Student: The target is a putative transcriptional regulator from Paenibacillus: MELTVRIRLKDILQERNMSQHQLAKLTDLRPSTISDLCKPTISRVYLSTIAVICGALNISVNDLIVMEPPIPS

The starting antibody Fv, numbered sequentially along each chain (HC and LC), is: VH: QVQLVQSGAEVKKPGSSVKVSCKASGYTISKRYLHWVRQAPGQGLEWIGWIDAGEDATEYNEKFKGKATITADESTNTAYMELSSLRSEDTAVYYCARTYPFILFAYWGQGTLVTVSS VL: DIQMTQSPSTLSASVGDRVTITCRSSQSFSARNSKLLLEWYQQKPGKAPKLLIYKASILQSGVPARFSGSGSGTEFTLTISSLQPDDFATYYCFQIGDSDDTFGQGTKVEVK

Here is the predicted structure of the unmutated complex.
């Protein structure tokens, strides 16, 4: 079983009915940065990008970035 | 420090055009959204549009489509807004404003008065 | 398109009064999203606007604690708990949209 890390940004935006364009404006990030983070092929993200997205959405890092399969607590 | 310094006041005749500049310092203009907002004498604030100079993308309030054109010159770190076919109701103070995370209008230029009169 | 309606349009008050300004959106977002997208600005004559509150309730650095914001969905309030001489100004709400971002029409707070 391979452990992977997934960015849940696309799921979160769908759950909240928030557009990528609204998030880009709220975070002051480029629309392309937001769209790339929503792709399943994303492999790199700056820590500062994580911080600003989490701050904008009032979520924790653990809400945004998850292990697959989940690590037992 | 982030600063936005706008060009000086303009007096224009109806039917002409005007181009207002907004020179940025303390950051690179291609890295942040920059907005234009106007305020007619004794009136409220109206959002005109924004530019992402890094992706060469703009968005306009529907009211200002065909009236305003927003551009940027990365080599001079300056944004521009051009107003065409000026009418007396275009008399206003025009502001540029830069975003900051969570805040659309965190930094403001000093404003540029454009007066349209015969 | 989103329309933001402020009430009252003009408010006469004395130093020490509690002042409440309401901003109402023509469109509803989820309560969670609506708070994230709402800002309050103060403007004095001849000056550029100044940010007071973002995310509906978070005070910008340097803004006095007498200012507070609340609300969600379609209705938001700005409150000044004890009006000071420096607070006579015009106040605007602003909502971040998709391409229909807009200000309220403004509320002028003036000396009674």
């Amino acid at each position: 079983m391979e452990l992977t890390v997934r960015i849940r940004l696309k799921d979160i935006l769908q759950e909240r009915n928030m557009s990528q364009h609204q998030l880009a404006k709220l975070t002051d990030l480029r629309p392309s940065t937001i769209s790339d983070l929503c792709k399943p092929t994303i492999s790199r993200v700056y820590l500062s990008t994580i911080a600003v997205i989490c701050g904008a959405l009032n979520i924790s890092v653990n809400d945004l970035i998850v292990m697959e399969p989940p690590i037992p607590s | 420090q982030v600063q936005l310094v706008q060009s000086g006041a303009e007096v224009k005749k109806p039917g002409s055009s005007v181009k207002v500049s907004c020179k940025a310092s303390g950051y690179t203009i291609s890295k942040r959204y920059l907005h234009w907002v106007r305020q007619a004498p004794g009136q409220g604030l109206e959002w005109i549009g924004w530019i992402d100079a890094g992706e060469d993308a703009t968005e306009y309030n529907e009211k200002f489509k065909g009236k305003a054109t927003i551009t940027a010159d990365e080599s001079t770190n300056t944004a521009y807004m051009e107003l065409s076919s000026l009418r007396s109701e275009d008399t206003a103070v025009y502001y540029c404003a830069r975003t900051y995370p969570f805040i659309l209008f965190a930094y403001w230029g000093q404003g540029t008065l454009v007066t349209v009169s015969s | 398109d989103i329309q933001m309606t402020q009430s009252p349009s003009t408010l006469s008050a004395s130093v020490g009064d509690r002042v409440t300004i309401t901003c109402r959106s023509s469109q509803s977002f989820s309560a969670r999203n609506s708070k994230l997208l709402l800002e309050w600005y103060q403007q004095k004559p001849g000056k550029a606007p100044k940010l007071l509150i973002y995310k509906a309730s978070i005070l910008q650095s340097g803004v006095p604690a007498r200012f507070s914001g609340s609300g969600s969905g379609t209705e938001f309030t700005l409150t000044i708990s004890s009006l000071q001489p420096d607070d006579f100004a015009t106040y605007y709400c602003f909502q971040i949209g998709d391409s229909d971002d807009t200000f309220g029409q403004g509320t002028k707070v003036e000396v009674k």

Tutor: Every binding verdict here comes from computed structures, with nothing measured.

Student: The first round changes K to P at HC position 31 and D to G at LC position 98. What happens?

Tutor: Predicted affinity decreases, so the start remains the running best. LC D98 hydrogen-bonds to target S19, H21 and K25, while HC K31 only grazes R30. The mutant cannot be placed confidently, leaving its contacts unknown.

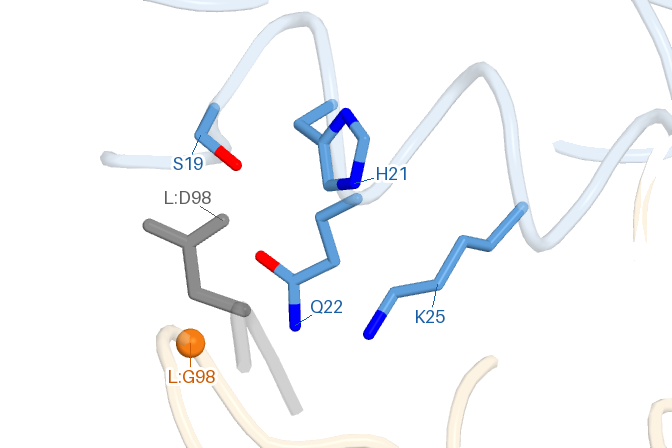
LC D98G near target S19, H21 and K25, with old side chains gray, new ones orange and target residues blue. These views use one predicted model apiece and draw its polar contacts as dashes; the text counts only contacts that most of the models share.

Student: What about Y to T at HC position 100 and N to T at LC position 33?

Tutor: The pair is computed to be favorable and becomes the running best. HC 100 only brushes target D28 either way, and LC 33 gives up a hydrogen bond to R16 and packing against R16 and M18. These contacts don't explain the gain.

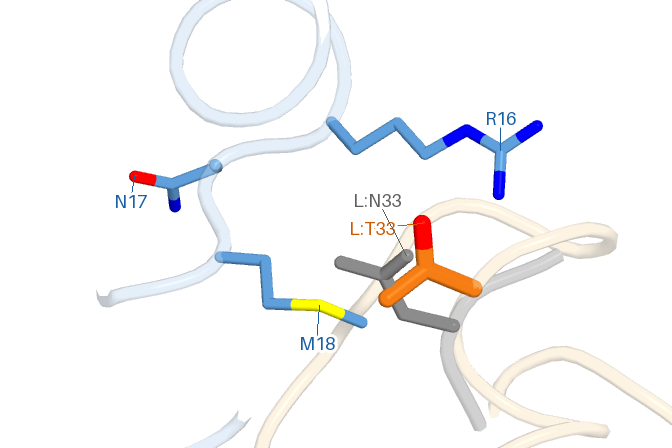
LC N33T beside target R16, N17 and M18.

Student: Next, HC changes Y to F at position 33 and T to A at position 99.

Tutor: Predicted affinity increases, and both carry forward. Each loses a hydroxyl and a hydrogen bond, to target L29 and D28 respectively. But F33 packs more broadly, adding A24, K25, R30 and P31, which may outweigh those losses.

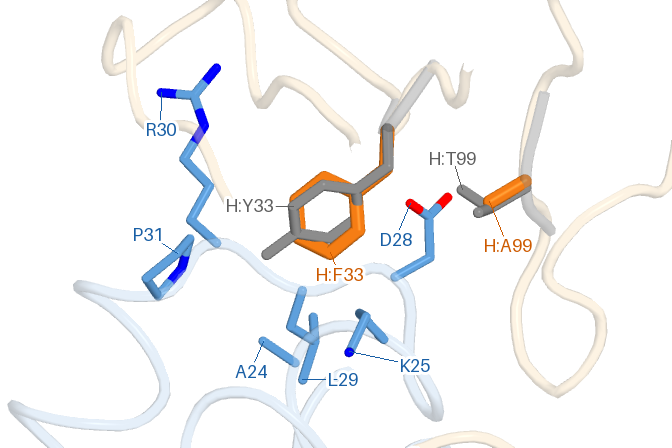
HC Y33F and T99A with target A24, K25, D28 and P31.

Student: And H to Y at HC position 35, with G to Y at LC position 97?

Tutor: They are predicted to weaken binding sharply and are dropped. HC 35 stays peripheral, and LC 97 keeps its backbone hydrogen bond to target K25. However, K25 loses its packing with HC W50 and salt bridge with HC E59, perhaps through crowding.

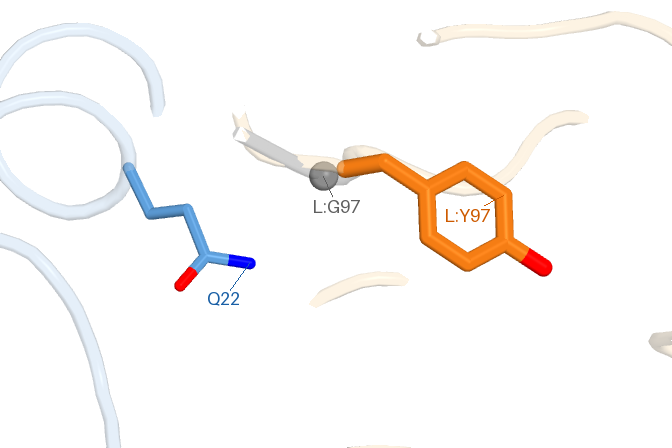
LC G97Y near target Q22.

Student: Suppose K goes to M at HC position 31, and G to F at LC position 97.

Tutor: That is computed to be strongly unfavorable, so neither stays. HC 31 hardly reaches the target. LC F97 keeps the backbone bond, but HC L104 loses its packing on target K25. Both aromatic replacements suggest little room at LC 97, though neither comes alone.

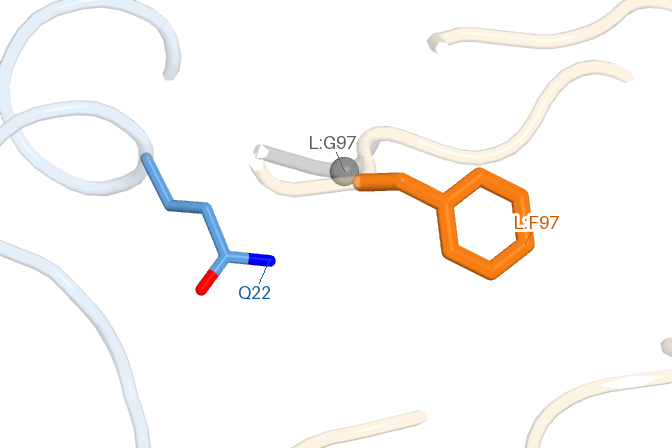
LC G97F near target Q22.

Student: How about E to I at HC position 59 and R to K at LC position 32?

Tutor: Predicted affinity decreases, and the running best stands. Isoleucine cannot replace HC E59's salt bridge with target K25. LC K32 has no stable contact, whereas arginine packs against R16 and hydrogen-bonds to the N58 backbone. Either loss could matter.

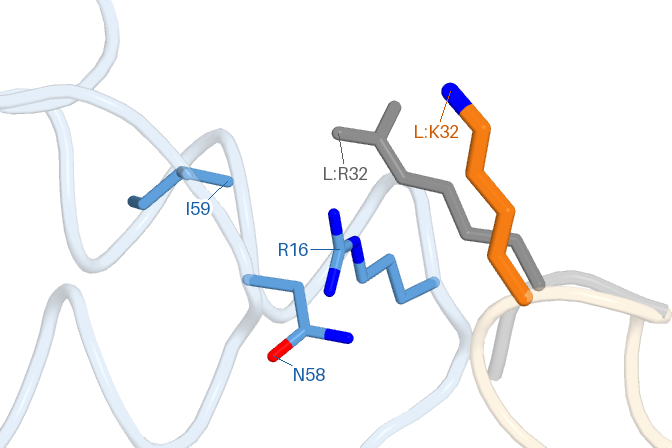
LC R32K with target R16 and N58.

Student: Now E to Q at HC position 59, L to H at LC position 36, and K to L at LC position 55.

Tutor: The trio is predicted to weaken binding greatly and is discarded. HC Q59 reduces the salt bridge with target K25 to a hydrogen bond. LC H36 bonds to the G55 backbone but stops packing on L57. Leucine, lacking an amino group, forfeits LC K55's hydrogen bonds to target G55, A56 and N58.

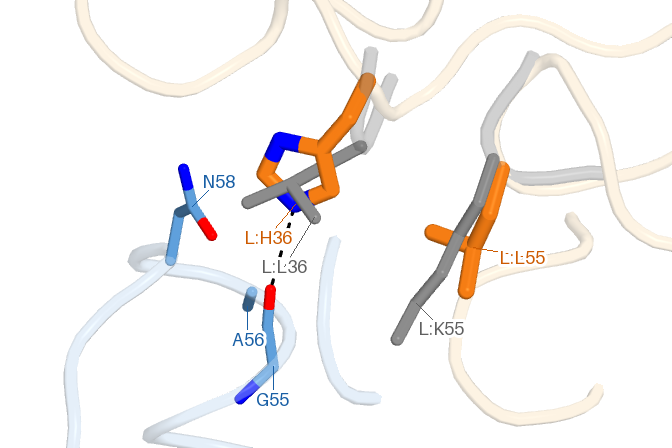
LC L36H and K55L near target G55, A56 and N58, with the old binder overlaid on the new pose.

Student: What of E to K at HC position 59, R to L at LC position 32, and S to K at LC position 99?

Tutor: Predicted affinity decreases steeply, so none is kept. The salt bridge to target K25 disappears, and two added lysines nearby plausibly repel it. LC L32 still packs on R16 but loses the bond to N58.

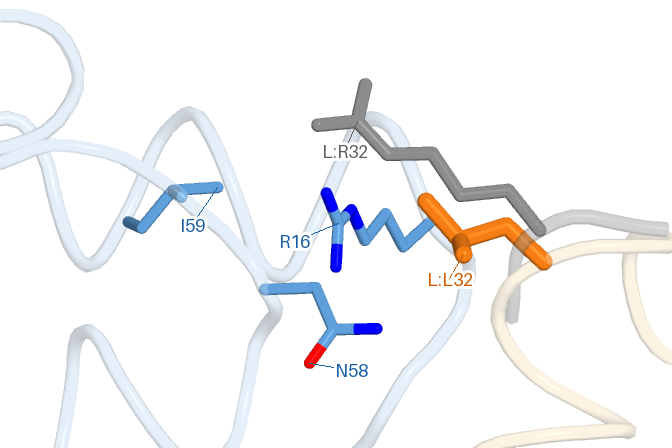
LC R32L with target R16 and N58.

Student: What does D to E at LC position 98 do alone?

Tutor: It is computed to be highly unfavorable and is set aside. Glutamate still packs on target S19 but loses the hydrogen bond, and HC E59's salt bridge with K25 also goes. The charge is unchanged, so the extra length probably misplaces the carboxylate.

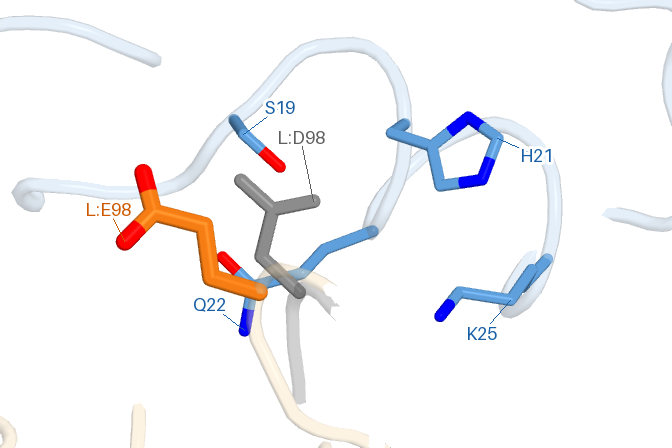
LC D98E near target S19, H21 and K25.

Student: Take R to W at HC position 32, L to N at HC position 104, and F to Y at LC position 29.

Tutor: Together they are predicted to weaken binding markedly, leaving the running best unchanged. HC W32 packs on target D28 without arginine's salt bridge, and polar HC N104 gives up leucine's packing on K25. LC Y29 gains a hydrogen bond to Q22, apparently too little compensation.

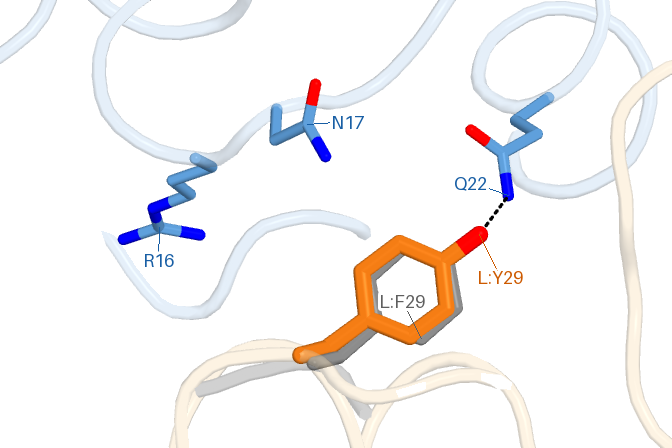
LC F29Y with target R16, N17 and Q22.

Student: And D to Y at HC position 52?

Tutor: Predicted affinity increases, giving a new running best. Aspartate scarcely reaches target R30 and P31 in the preceding design, whereas tyrosine packs against both. A broad ring likely suits proline and the long arginine side chain.

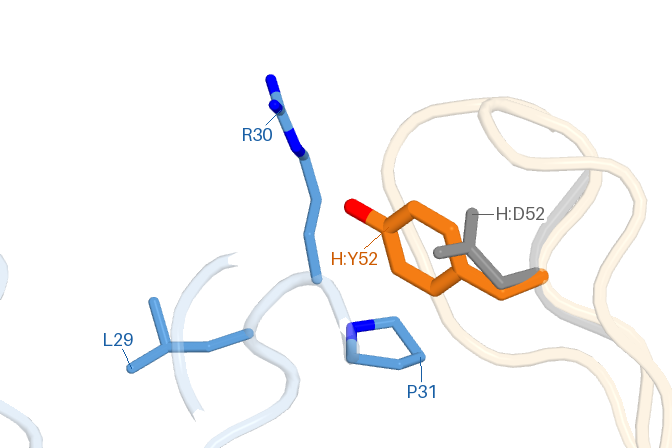
HC D52Y beside target L29, R30 and P31.

Student: Then HC changes Y to N at position 52 and F to L at position 102.

Tutor: This is computed to be very unfavorable, and both aromatics stay. N52 loses the packing on target R30 and P31. L102 retains the backbone hydrogen bond with L26 and packing on A56, but loses G55. Both smaller side chains seem to cover less surface.

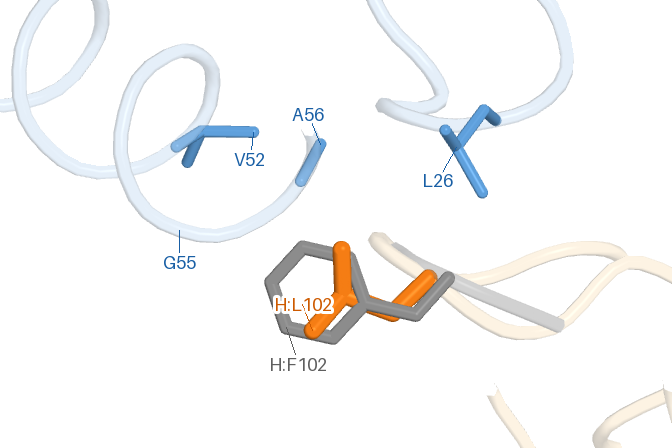
HC F102L near target L26, G55 and A56.

Student: Consider R to H at HC position 32, E to D at HC position 55, and R to E at LC position 32.

Tutor: These are predicted to strengthen binding and join the running best. HC H32 trades a salt bridge with target D28 for a hydrogen bond. HC D55 keeps the R30 salt bridge and S32 hydrogen bonds while adding packing on P31. LC E32 makes no lasting contact but removes a positive charge beside target R16. That may help, although the earlier uncharged leucine there brings no gain in its combination.

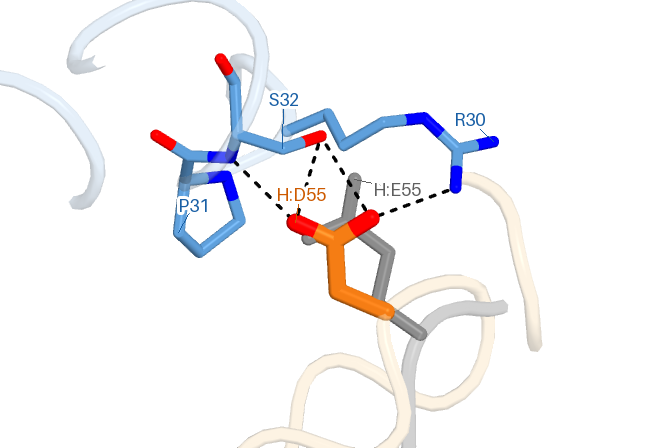
HC E55D with target R30, P31 and S32.

Student: What follows from F to W at position 33 and P to Y at position 101, both in HC?

Tutor: Predicted affinity decreases, so both are dropped. W33 adds hydrogen bonds to the backbone of target A24 and L29, and Y101 trades packing on D28 for T27, V52 and A56 contacts. Meanwhile, HC W50, Y52 and A99 each lose packing, suggesting that the bulk disturbs its neighbors.

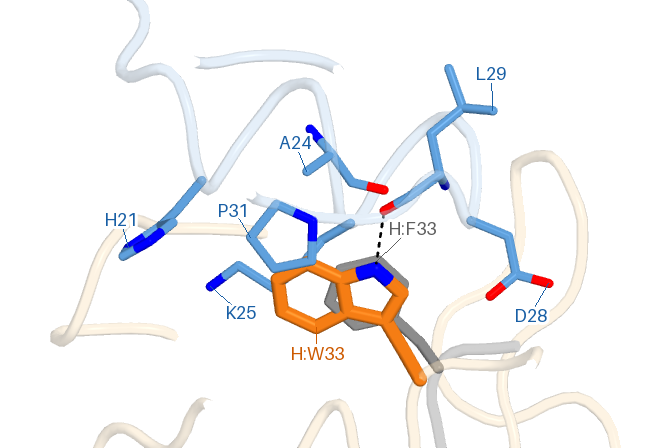
HC F33W near target A24, K25, D28 and L29.

Student: And F to L at HC position 102, with L to Y at LC position 36?

Tutor: The combination is computed to be unfavorable, and the running best holds. HC L102 again loses target G55, though it packs on L26. LC Y36 gains hydrogen bonds to L57 and N58, but LC K55 loses its A56 packing and N58 bond, possibly displaced by the ring.

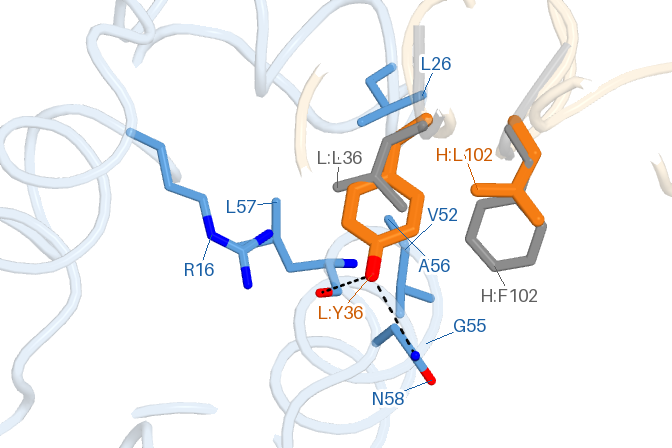
LC L36Y and HC F102L near target L26, G55, L57 and N58.

Student: Which design comes out on top?

Tutor: The one from round thirteen, with a confident modelled interface and far higher predicted affinity than the start: VH: QVQLVQSGAEVKKPGSSVKVSCKASGYTISKHFLHWVRQAPGQGLEWIGWIYAGDDATEYNEKFKGKATITADESTNTAYMELSSLRSEDTAVYYCARATPFILFAYWGQGTLVTVSS VL: DIQMTQSPSTLSASVGDRVTITCRSSQSFSAETSKLLLEWYQQKPGKAPKLLIYKASILQSGVPARFSGSGSGTEFTLTISSLQPDDFATYYCFQIGDSDDTFGQGTKVEVK

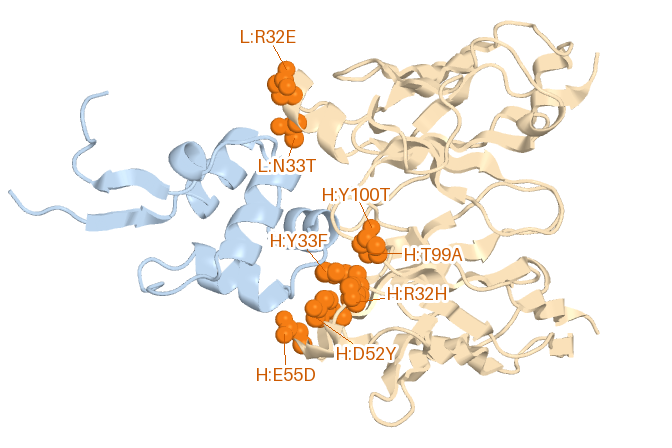
The final complex, target pale blue and binder pale orange, with side chains differing from the start as orange spheres.

Student: So what does this target want?

Tutor: The predictions favor aromatic packing along target A24 to P31, from HC F33, W50 and Y52. They favor acids at HC 55 for target R30 and S32, HC 59 near H21 and K25, and LC 101 for K25, with a short aspartate at LC 98 for S19. HC H32 offers target D28 a hydrogen bond, and nonpolar HC L104 packs on K25. HC F102, LC L36 and the hydrogen-bonding LC K55 cover target G55 to N58.

They disfavor lengthening LC 98 and, less certainly because those mutations come in groups, rings at LC 97, added positive charge near target K25, shrinking HC 52 or 102, and extra bulk that gains hydrogen bonds at its neighbors' expense.